The target is a LytTr DNA-binding domain protein from Prevotellaceae: MENKLCFSVYGELYVVDLDRMLYFEADDHYTHVYYSSGTHFMIPFGLAKVEAALSNKGRAGDAFLRLGRKYIVNIRRVFHVNAVKQVAVLADDHGTNYTLRLPKPVLRMLMEDISGKPQITTTQS

The starting nanobody, numbered sequentially along its chain, is: QVQLVESGGALVQPGGSLRLSCAASGFTFSSSSMRWYRQAPGKEREWVAGISYFDSVKSYEDSVKGRFTISRDDARNTVYLQMNSLKPEDTAVYYCAKRYYSGNYEVYFYWGQGTQVTVSS

Modelled complex:
């Protein structure tokens, strides 16, 4: 399944639909999965394992960016980043905002990766 | 400007080893996740391995797992791919890549020129 992450443990299968993703949030050895519909559930795998699985998904995983220790976000859902106030804001399908608090260095990295402008003046071909 | 320069590709016999390097410049390397891709003749470019900037989390395509090792040296702005137990199906041009996003949230890559790896008896 190209647009799904699948995790197997102890006869269970956890399926995460990447097309529905808003963001992932770390909770010790678990990960909270937030869908753009507002649906929320947990999977018994840490954020590092989720990040590794996303890297193996090619284009489907490319829209997902690790933000520090706590988050992996769907970049297409980020609409506001403020490094001074230390927040990144995502929106779901219903216009509900989710404010993620992050350290300034993480947010500066996010701004660099989204814009390319702070360090990049070259046109991409 | 972003530049990625791959090196280390060669002709080797099956079972041999190679170490590829990718020298990077024009961006903050220590906060960038890096990837290796390869393209065999007549095939689409495919992902091989990735390494995150955070905790250097490594990931691999199934066919290279256990044989290839990705690593990074942030002081030298360089990402490496150690390739052991090489097989003829590993023959390809190998590219390192840096991901970025446009203002429309389109995903784009900066690519190097590639380095040719040929595994043949």
């Amino acid at each position: 399944m190209e647009n799904k992450l699948c995790f197997s443990v102890y006869g269970e299968l956890y399926v995460v639909d990447l097309d529905r993703m808003l963001y992932f949030e770390a909770d010790d050895h678990y990960t909270h999965v937030y869908y753009s519909s507002g649906t929320h559930f947990m999977i018994p795998f840490g954020l590092a394992k989720v990040e590794a699985a996303l890297s193996n998904k090619g284009r489907a995983g490319d829209a997902f960016l690790r933000l520090g220790r706590k988050y992996i976000v769907n970049i297409r859902r980020v609409f506001h980043v403020n490094a001074v106030k230390q927040v990144a804001v995502l929106a779901d399908d219903h216009g509900t905002n989710y404010t993620l608090r992050l350290p300034k260095p993480v947010l500066r990295m996010l701004m660099e990766d989204i814009s390319g402008k702070p360090q990049i003046t070259t046109t991409q071909s | 400007q972003v530049q990625l320069v791959e090196s280390g590709g060669a002709l080797v016999q099956p079972g041999g080893s190679l170490r590829l390097s990718c020298a990077a410049s024009g961006f903050t390397f220590s906060s960038s996740s890096m990837r290796w891709y390869r393209q065999a003749p007549g095939k689409e470019r495919e992902w091989v391995a990735g390494i995150s900037y955070f905790d250097s989390v490594k990931s691999y395509e199934d066919s290279v797992k256990g044989r290839f090792t990705i690593s990074r040296d942030d002081a030298r702005n360089t990402v490496y791919l150690q390739m052991n137990s090489l097989k003829p199906e590993d023959t390809a041009v190998y590219y390192c890549a840096k991901r970025y996003y446009s203002g429309n949230y389109e995903v784009y890559f900066y690519w190097g020129q590639g380095t040719q790896v040929t595994v043949s008896s």

Every structure here is a prediction, and every verdict on binding is computed from those structures rather than measured.

Q: The starting design is our baseline. Its V57, in CDR2, grazes target A48, E51 and A52. Does V57I make a weaker or stronger partner?

A: Neither, the prediction suggests, so valine stays. Isoleucine rests against target A48 and A52, but one extra carbon probably adds little.

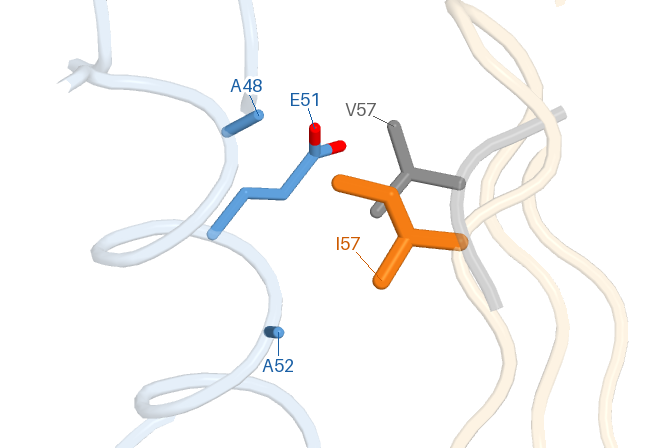
V57I is shown with the old side chain gray, the new one orange, and target A48, E51 and A52 blue. Throughout, dashed lines are the polar contacts of just the one model drawn; the discussion ignores those that don't recur across predictions.

Q: Binder Y100, in CDR3, lightly touches target D113. Does Y100R tend to improve or spoil binding?

A: It tends to spoil predicted binding and is dropped. No reliable pose emerges, so nothing shows arginine pairing with the nearby aspartate.

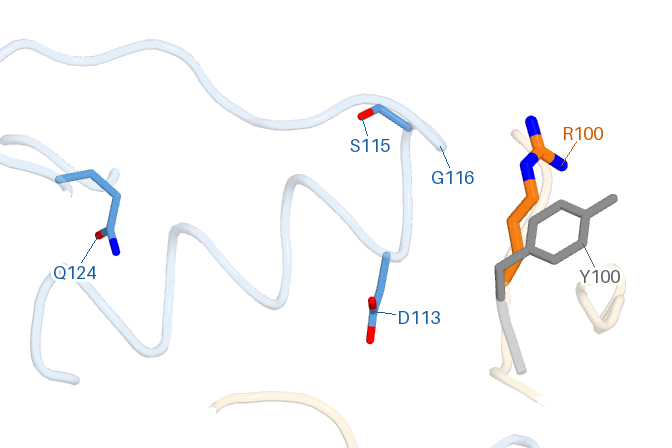
Y100R is shown with target D113, S115, G116 and Q124.

Q: Imagine changing only S102R, where CDR3 brushes target I114. How would affinity compare?

A: Modelled affinity is roughly unchanged, and serine stays. Arginine only skims target I114 and G116, probably leaving its charge in solvent.

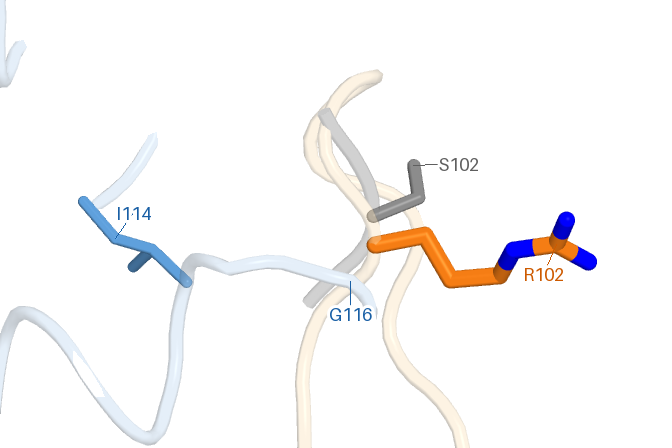
S102R is shown with target I114 and G116.

Q: In CDR3, Y100 grazes target D113, V107 leans on target D62, and Y108 has no steady partner. Is Y100D/V107A/Y108N a gain or a loss?

A: A predicted loss, with no dependable pose, so the baseline stands. Aspartate may repel target D113 and alanine may sacrifice packing, but we cannot separate the substitutions.

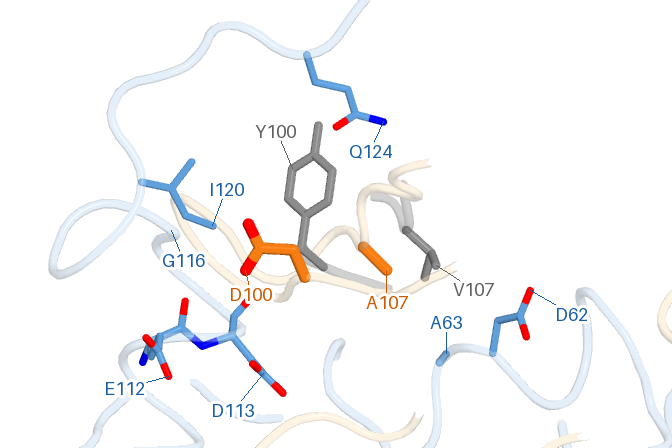
V107A and Y100D are overlaid on the earlier pose, near target D62, A63 and D113.

Q: Binder K58, in CDR2, just reaches target A52. Does K58W retain, exceed or fall short of the baseline's binding?

A: It is predicted to fall short, so lysine stays. The candidate cannot be placed reliably, and that faint original contact does not explain why.

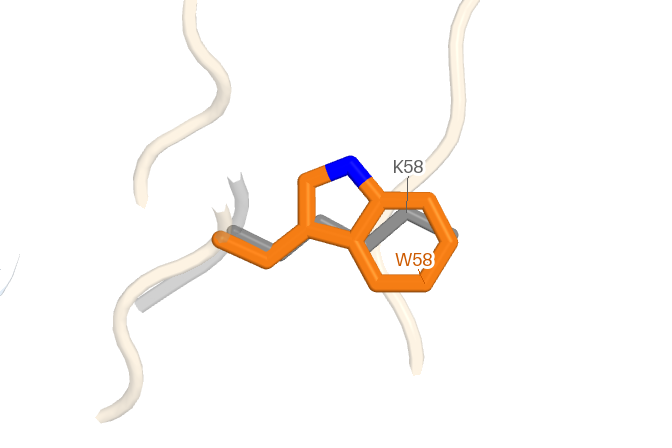
K58W is overlaid on the earlier pose, with no target residue close enough to draw.

Q: In CDR1, T28 hydrogen-bonds to target E112. In CDR2, Y53 bonds to the backbone of target R66 and G68 and rests on M109, while binder V57 grazes the helix around target A52. Is T28R/Y53H/V57Y weaker or stronger?

A: Weaker in the prediction, and discarded. Its pose is uncertain. Histidine may be too short for tyrosine's hydrogen bonds, though either other substitution could be responsible.

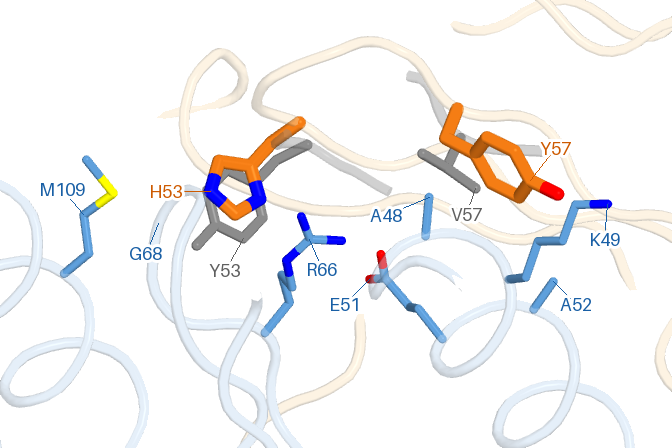
Y53H and V57Y are shown with target A48, A52, R66, G68 and M109.

Q: Binder S31, in CDR1, sits against target M109. Does S31I help or hurt?

A: It hurts computed binding, so we keep serine. Without a trustworthy pose, we can only suspect that isoleucine, which branches close to the backbone, crowds this spot.

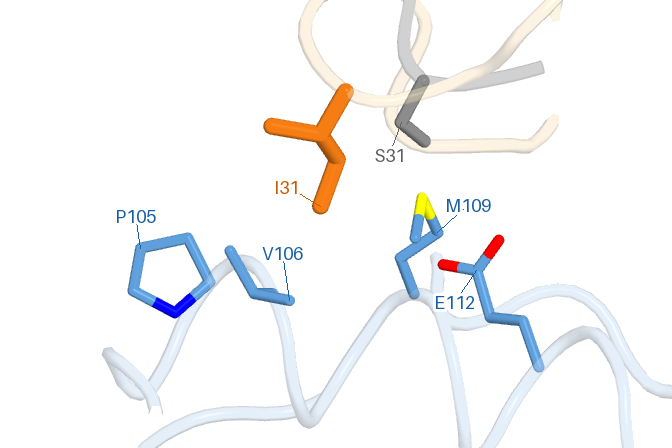
S31I is shown with target P105, V106, M109 and E112.

Q: Suppose the only substitution is Y100H, at CDR3's light contact with target D113. How would affinity compare?

A: Expected affinity is lower, the pose is unresolved, and tyrosine stays. Since arginine also fares worse, the large tyrosine ring may help shape the loop.

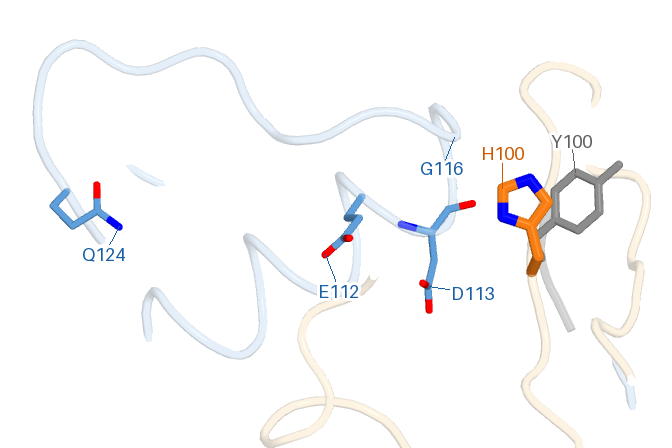
Y100H is shown with target E112, D113, G116 and Q124.

Q: In CDR3, Y101 lies against target I75 and D113 and hydrogen-bonds to the backbones of D62 and D113. Binder T28 bonds to target E112, and binder K58 brushes target A52. Is T28K/K58F/Y101R a gain or a loss?

A: Seemingly a loss in the model, with no settled pose, so none is kept. Putting a charge beside hydrophobic target I75 may be costly, but this candidate does not isolate that effect.

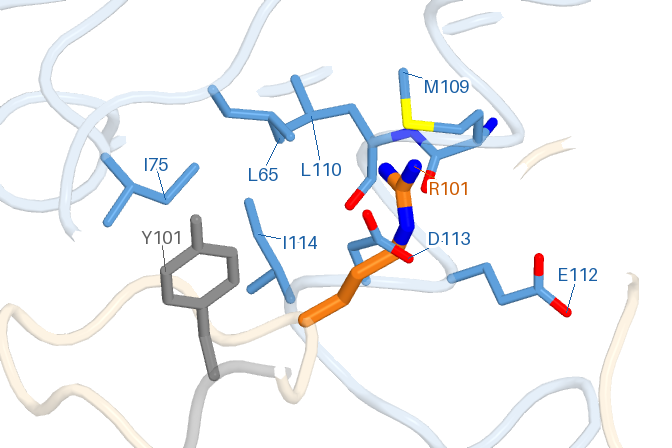
Y101R is overlaid on the earlier pose, near target L65, I75, D113 and I114.

Q: Binder Y105, in CDR3, contacts target I75 and R76 and hydrogen-bonds to the V78 backbone. Does Y105L match, exceed or trail the baseline?

A: It exceeds it in predicted binding and becomes the baseline. Leucine gives up the hydrogen bond but keeps target I75 and R76 and adds I114, while binder V107 gains target A63. Hydrophobic fit seems to matter more here than that bond.

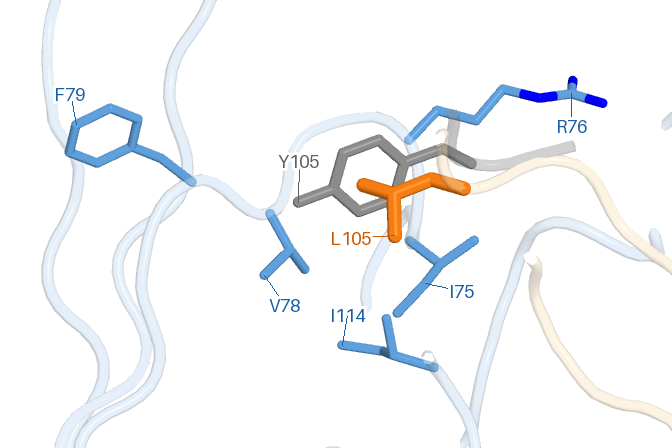
Y105L is shown with target I75, R76, V78 and I114.

Q: In CDR2, S52 grazes target E51, and Y53 engages target R66, G68 and M109. In CDR3, R99 bonds to the backbone of target D62 and F64. Is S52G/Y53N/R99G a weaker or stronger partner?

A: Apparently neither, as computed, so the baseline holds. The pose changes, however: binder N53 meets target D113 through packing and a backbone hydrogen bond, G52 skims target D113 through G116, and G99 brushes target M109. A different arrangement may be compensating for the lost contacts.

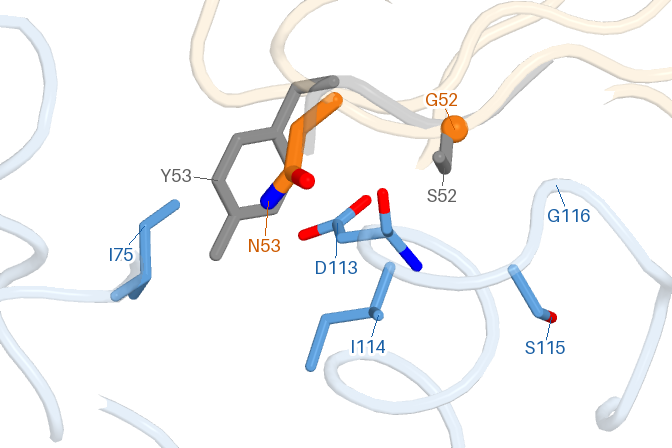
Y53N and S52G are shown near target D113 through G116, with the old binder overlaid on the new pose.

Q: Binder F54, in CDR2, lies across target R66, G68 and R69. Does F54T improve or spoil binding?

A: It is predicted to spoil it, so phenylalanine stays. Threonine merely grazes target P105, and binder T28 loses its hydrogen bonds to target E112. The broad ring probably helps seat the binder.

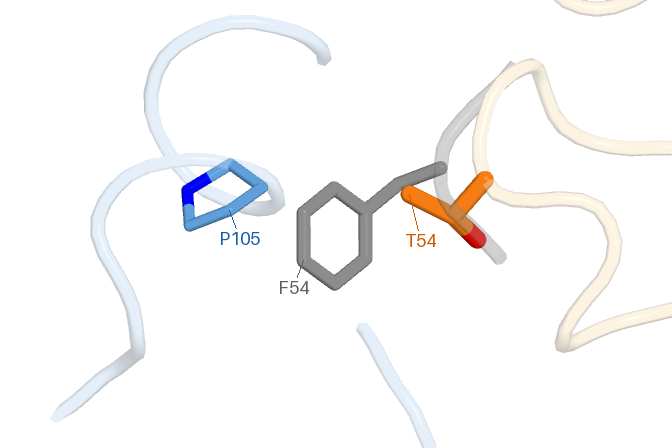
F54T is shown with target P105, the old binder overlaid on the new pose.

Q: In CDR3, Y101 now nestles against target L65, I75 and D113, sharing a backbone hydrogen bond with D113. Imagine Y101M alone. How would affinity compare?

A: Predicted affinity is far lower, with no credible pose, and we keep tyrosine. A flexible hydrophobic chain apparently cannot replace the flat ring.

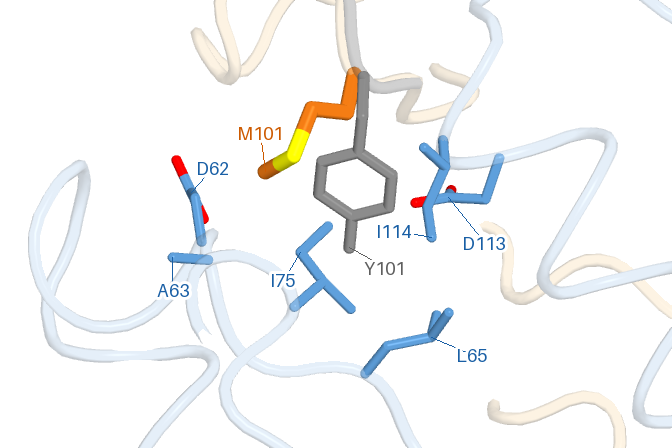
Y101M is shown with target L65, I75, D113 and I114.

Q: Binder V107, in CDR3, rests on target D62 and A63. Would you call V107P a gain or a loss?

A: A large predicted gain, and our new baseline. Proline still contacts target D62, binder Y100 settles against target D113, and binder E106 forms a salt bridge with target R59, although binder T28 loses a backbone hydrogen bond to target E112. Proline restricts the backbone and may hold CDR3 in a favorable shape.

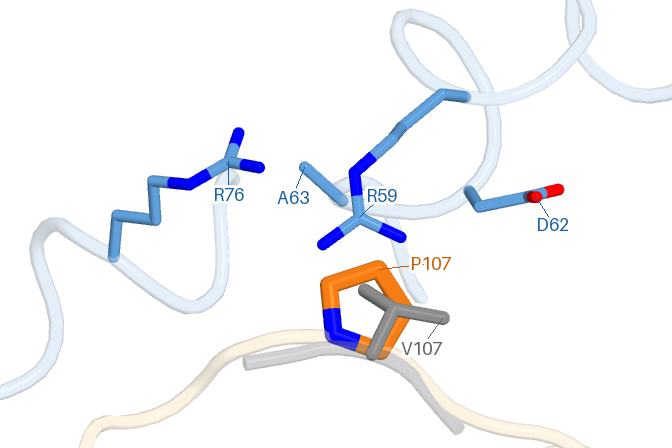
V107P is shown with target R59, D62, A63 and R76.

Q: Binder G26, in CDR1, makes no lasting target contact. Does G26I retain, exceed or fall short of the baseline's binding?

A: It falls short in the model and is set aside. Isoleucine scarcely reaches target Q119 and T121, while binder S31 loses target M109, Y53 its bond to target R66, and Y100 its contact with target G116. Glycine may permit a bend that positions the loop.

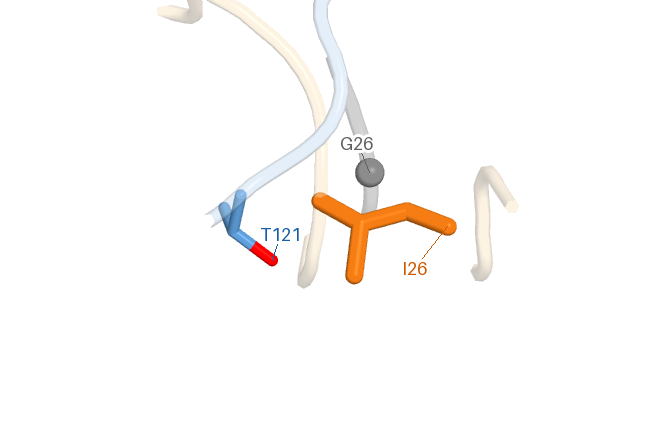
G26I is shown with target T121.

Q: In CDR1, S31 touches target M109 and R35 forms a salt bridge with target D62. In CDR3, Y110 has no steady partner. Is S31M/R35D/Y110N weaker or stronger?

A: Stronger, the prediction suggests, and all three join the baseline. Binder M31 covers target V106 and M109, while binder D35 and N110 make no stable contact. Binder R99 now forms a salt bridge with target D62, and binder S52 hydrogen-bonds to target E51. Unbranched methionine may fit where isoleucine does not, but no single substitution can take the credit.

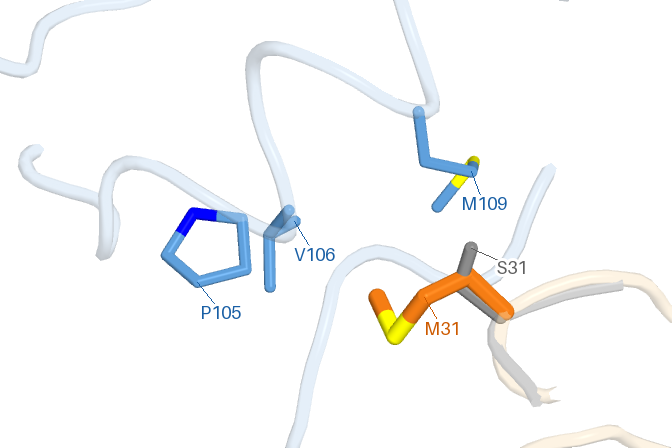
S31M is shown with target P105, V106 and M109.

Q: Binder P107, in CDR3, leans on target D62. Does P107K tend to improve or spoil binding?

A: It spoils predicted binding badly, leaving no reliable pose, so proline stays. Loop shape seems to count for more than offering that aspartate an opposite charge.

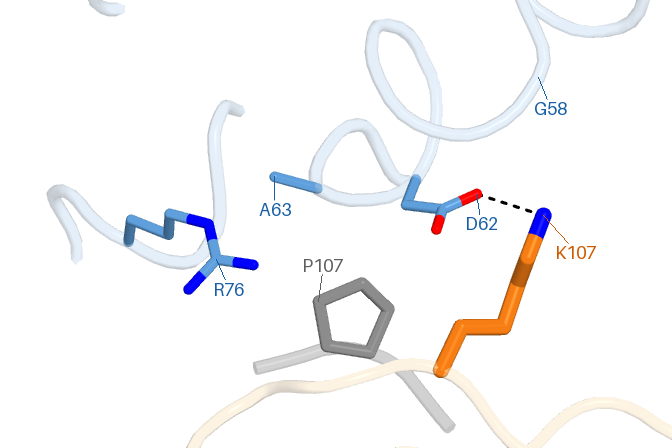
P107K is shown with target G58, D62, A63 and R76.

Q: In CDR3, Y101 now contacts target A63, I75, D113 and I114 and bonds to the D62 and D113 backbones. With only Y101N, how would affinity compare?

A: Modelled affinity is far lower, the placement is uncertain, and tyrosine stays. Asparagine is probably too small and polar to fill this site and, like methionine and arginine, lacks the ring.

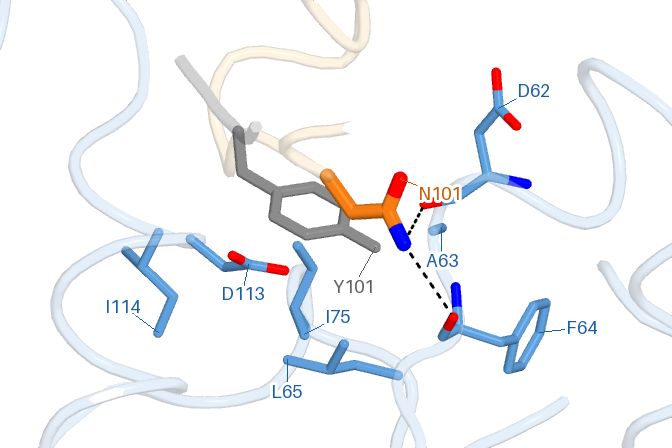
Y101N is shown with target D62, A63, I75, D113 and I114.

The best design, predicted to bind far better than the start, carries S31M/R35D/Y105L/V107P/Y110N: QVQLVESGGALVQPGGSLRLSCAASGFTFSMSSMDWYRQAPGKEREWVAGISYFDSVKSYEDSVKGRFTISRDDARNTVYLQMNSLKPEDTAVYYCAKRYYSGNLEPYFNWGQGTQVTVSS

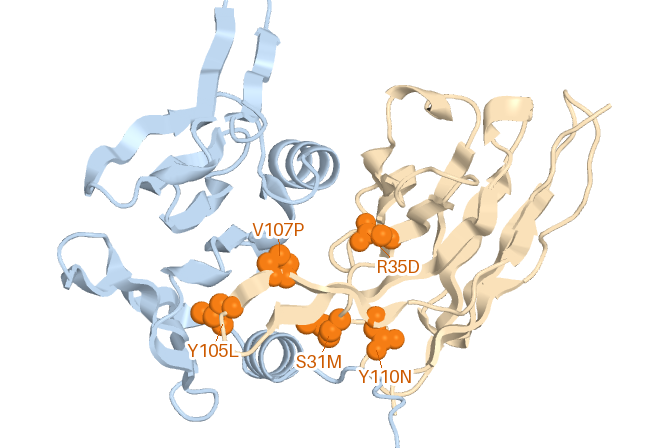
The final complex shows the target pale blue, the binder pale orange, and side chains differing from the start as orange spheres.

So what does this target want? In CDR3, the predictions favor tyrosine at 101 and leucine at 105 against target I75 and I114, with Y100 and especially P107 probably supporting the loop. Salt bridges surround that patch, joining binder K98, R99 and E106 to target D113, D62 and R76, respectively. In CDR2, the retained pose uses aromatic Y53 and F54 along target R66 to R69. In CDR1, it uses polar T28 at target E112 and flexible M31 at target V106 and M109, though neither choice is tested alone.

Above all, the predictions discourage replacing binder Y101 or putting lysine at 107. They also disfavor a small residue at 54, isoleucine at 26 or 31, tryptophan at 58, and adding positive charge merely because a target aspartate lies nearby.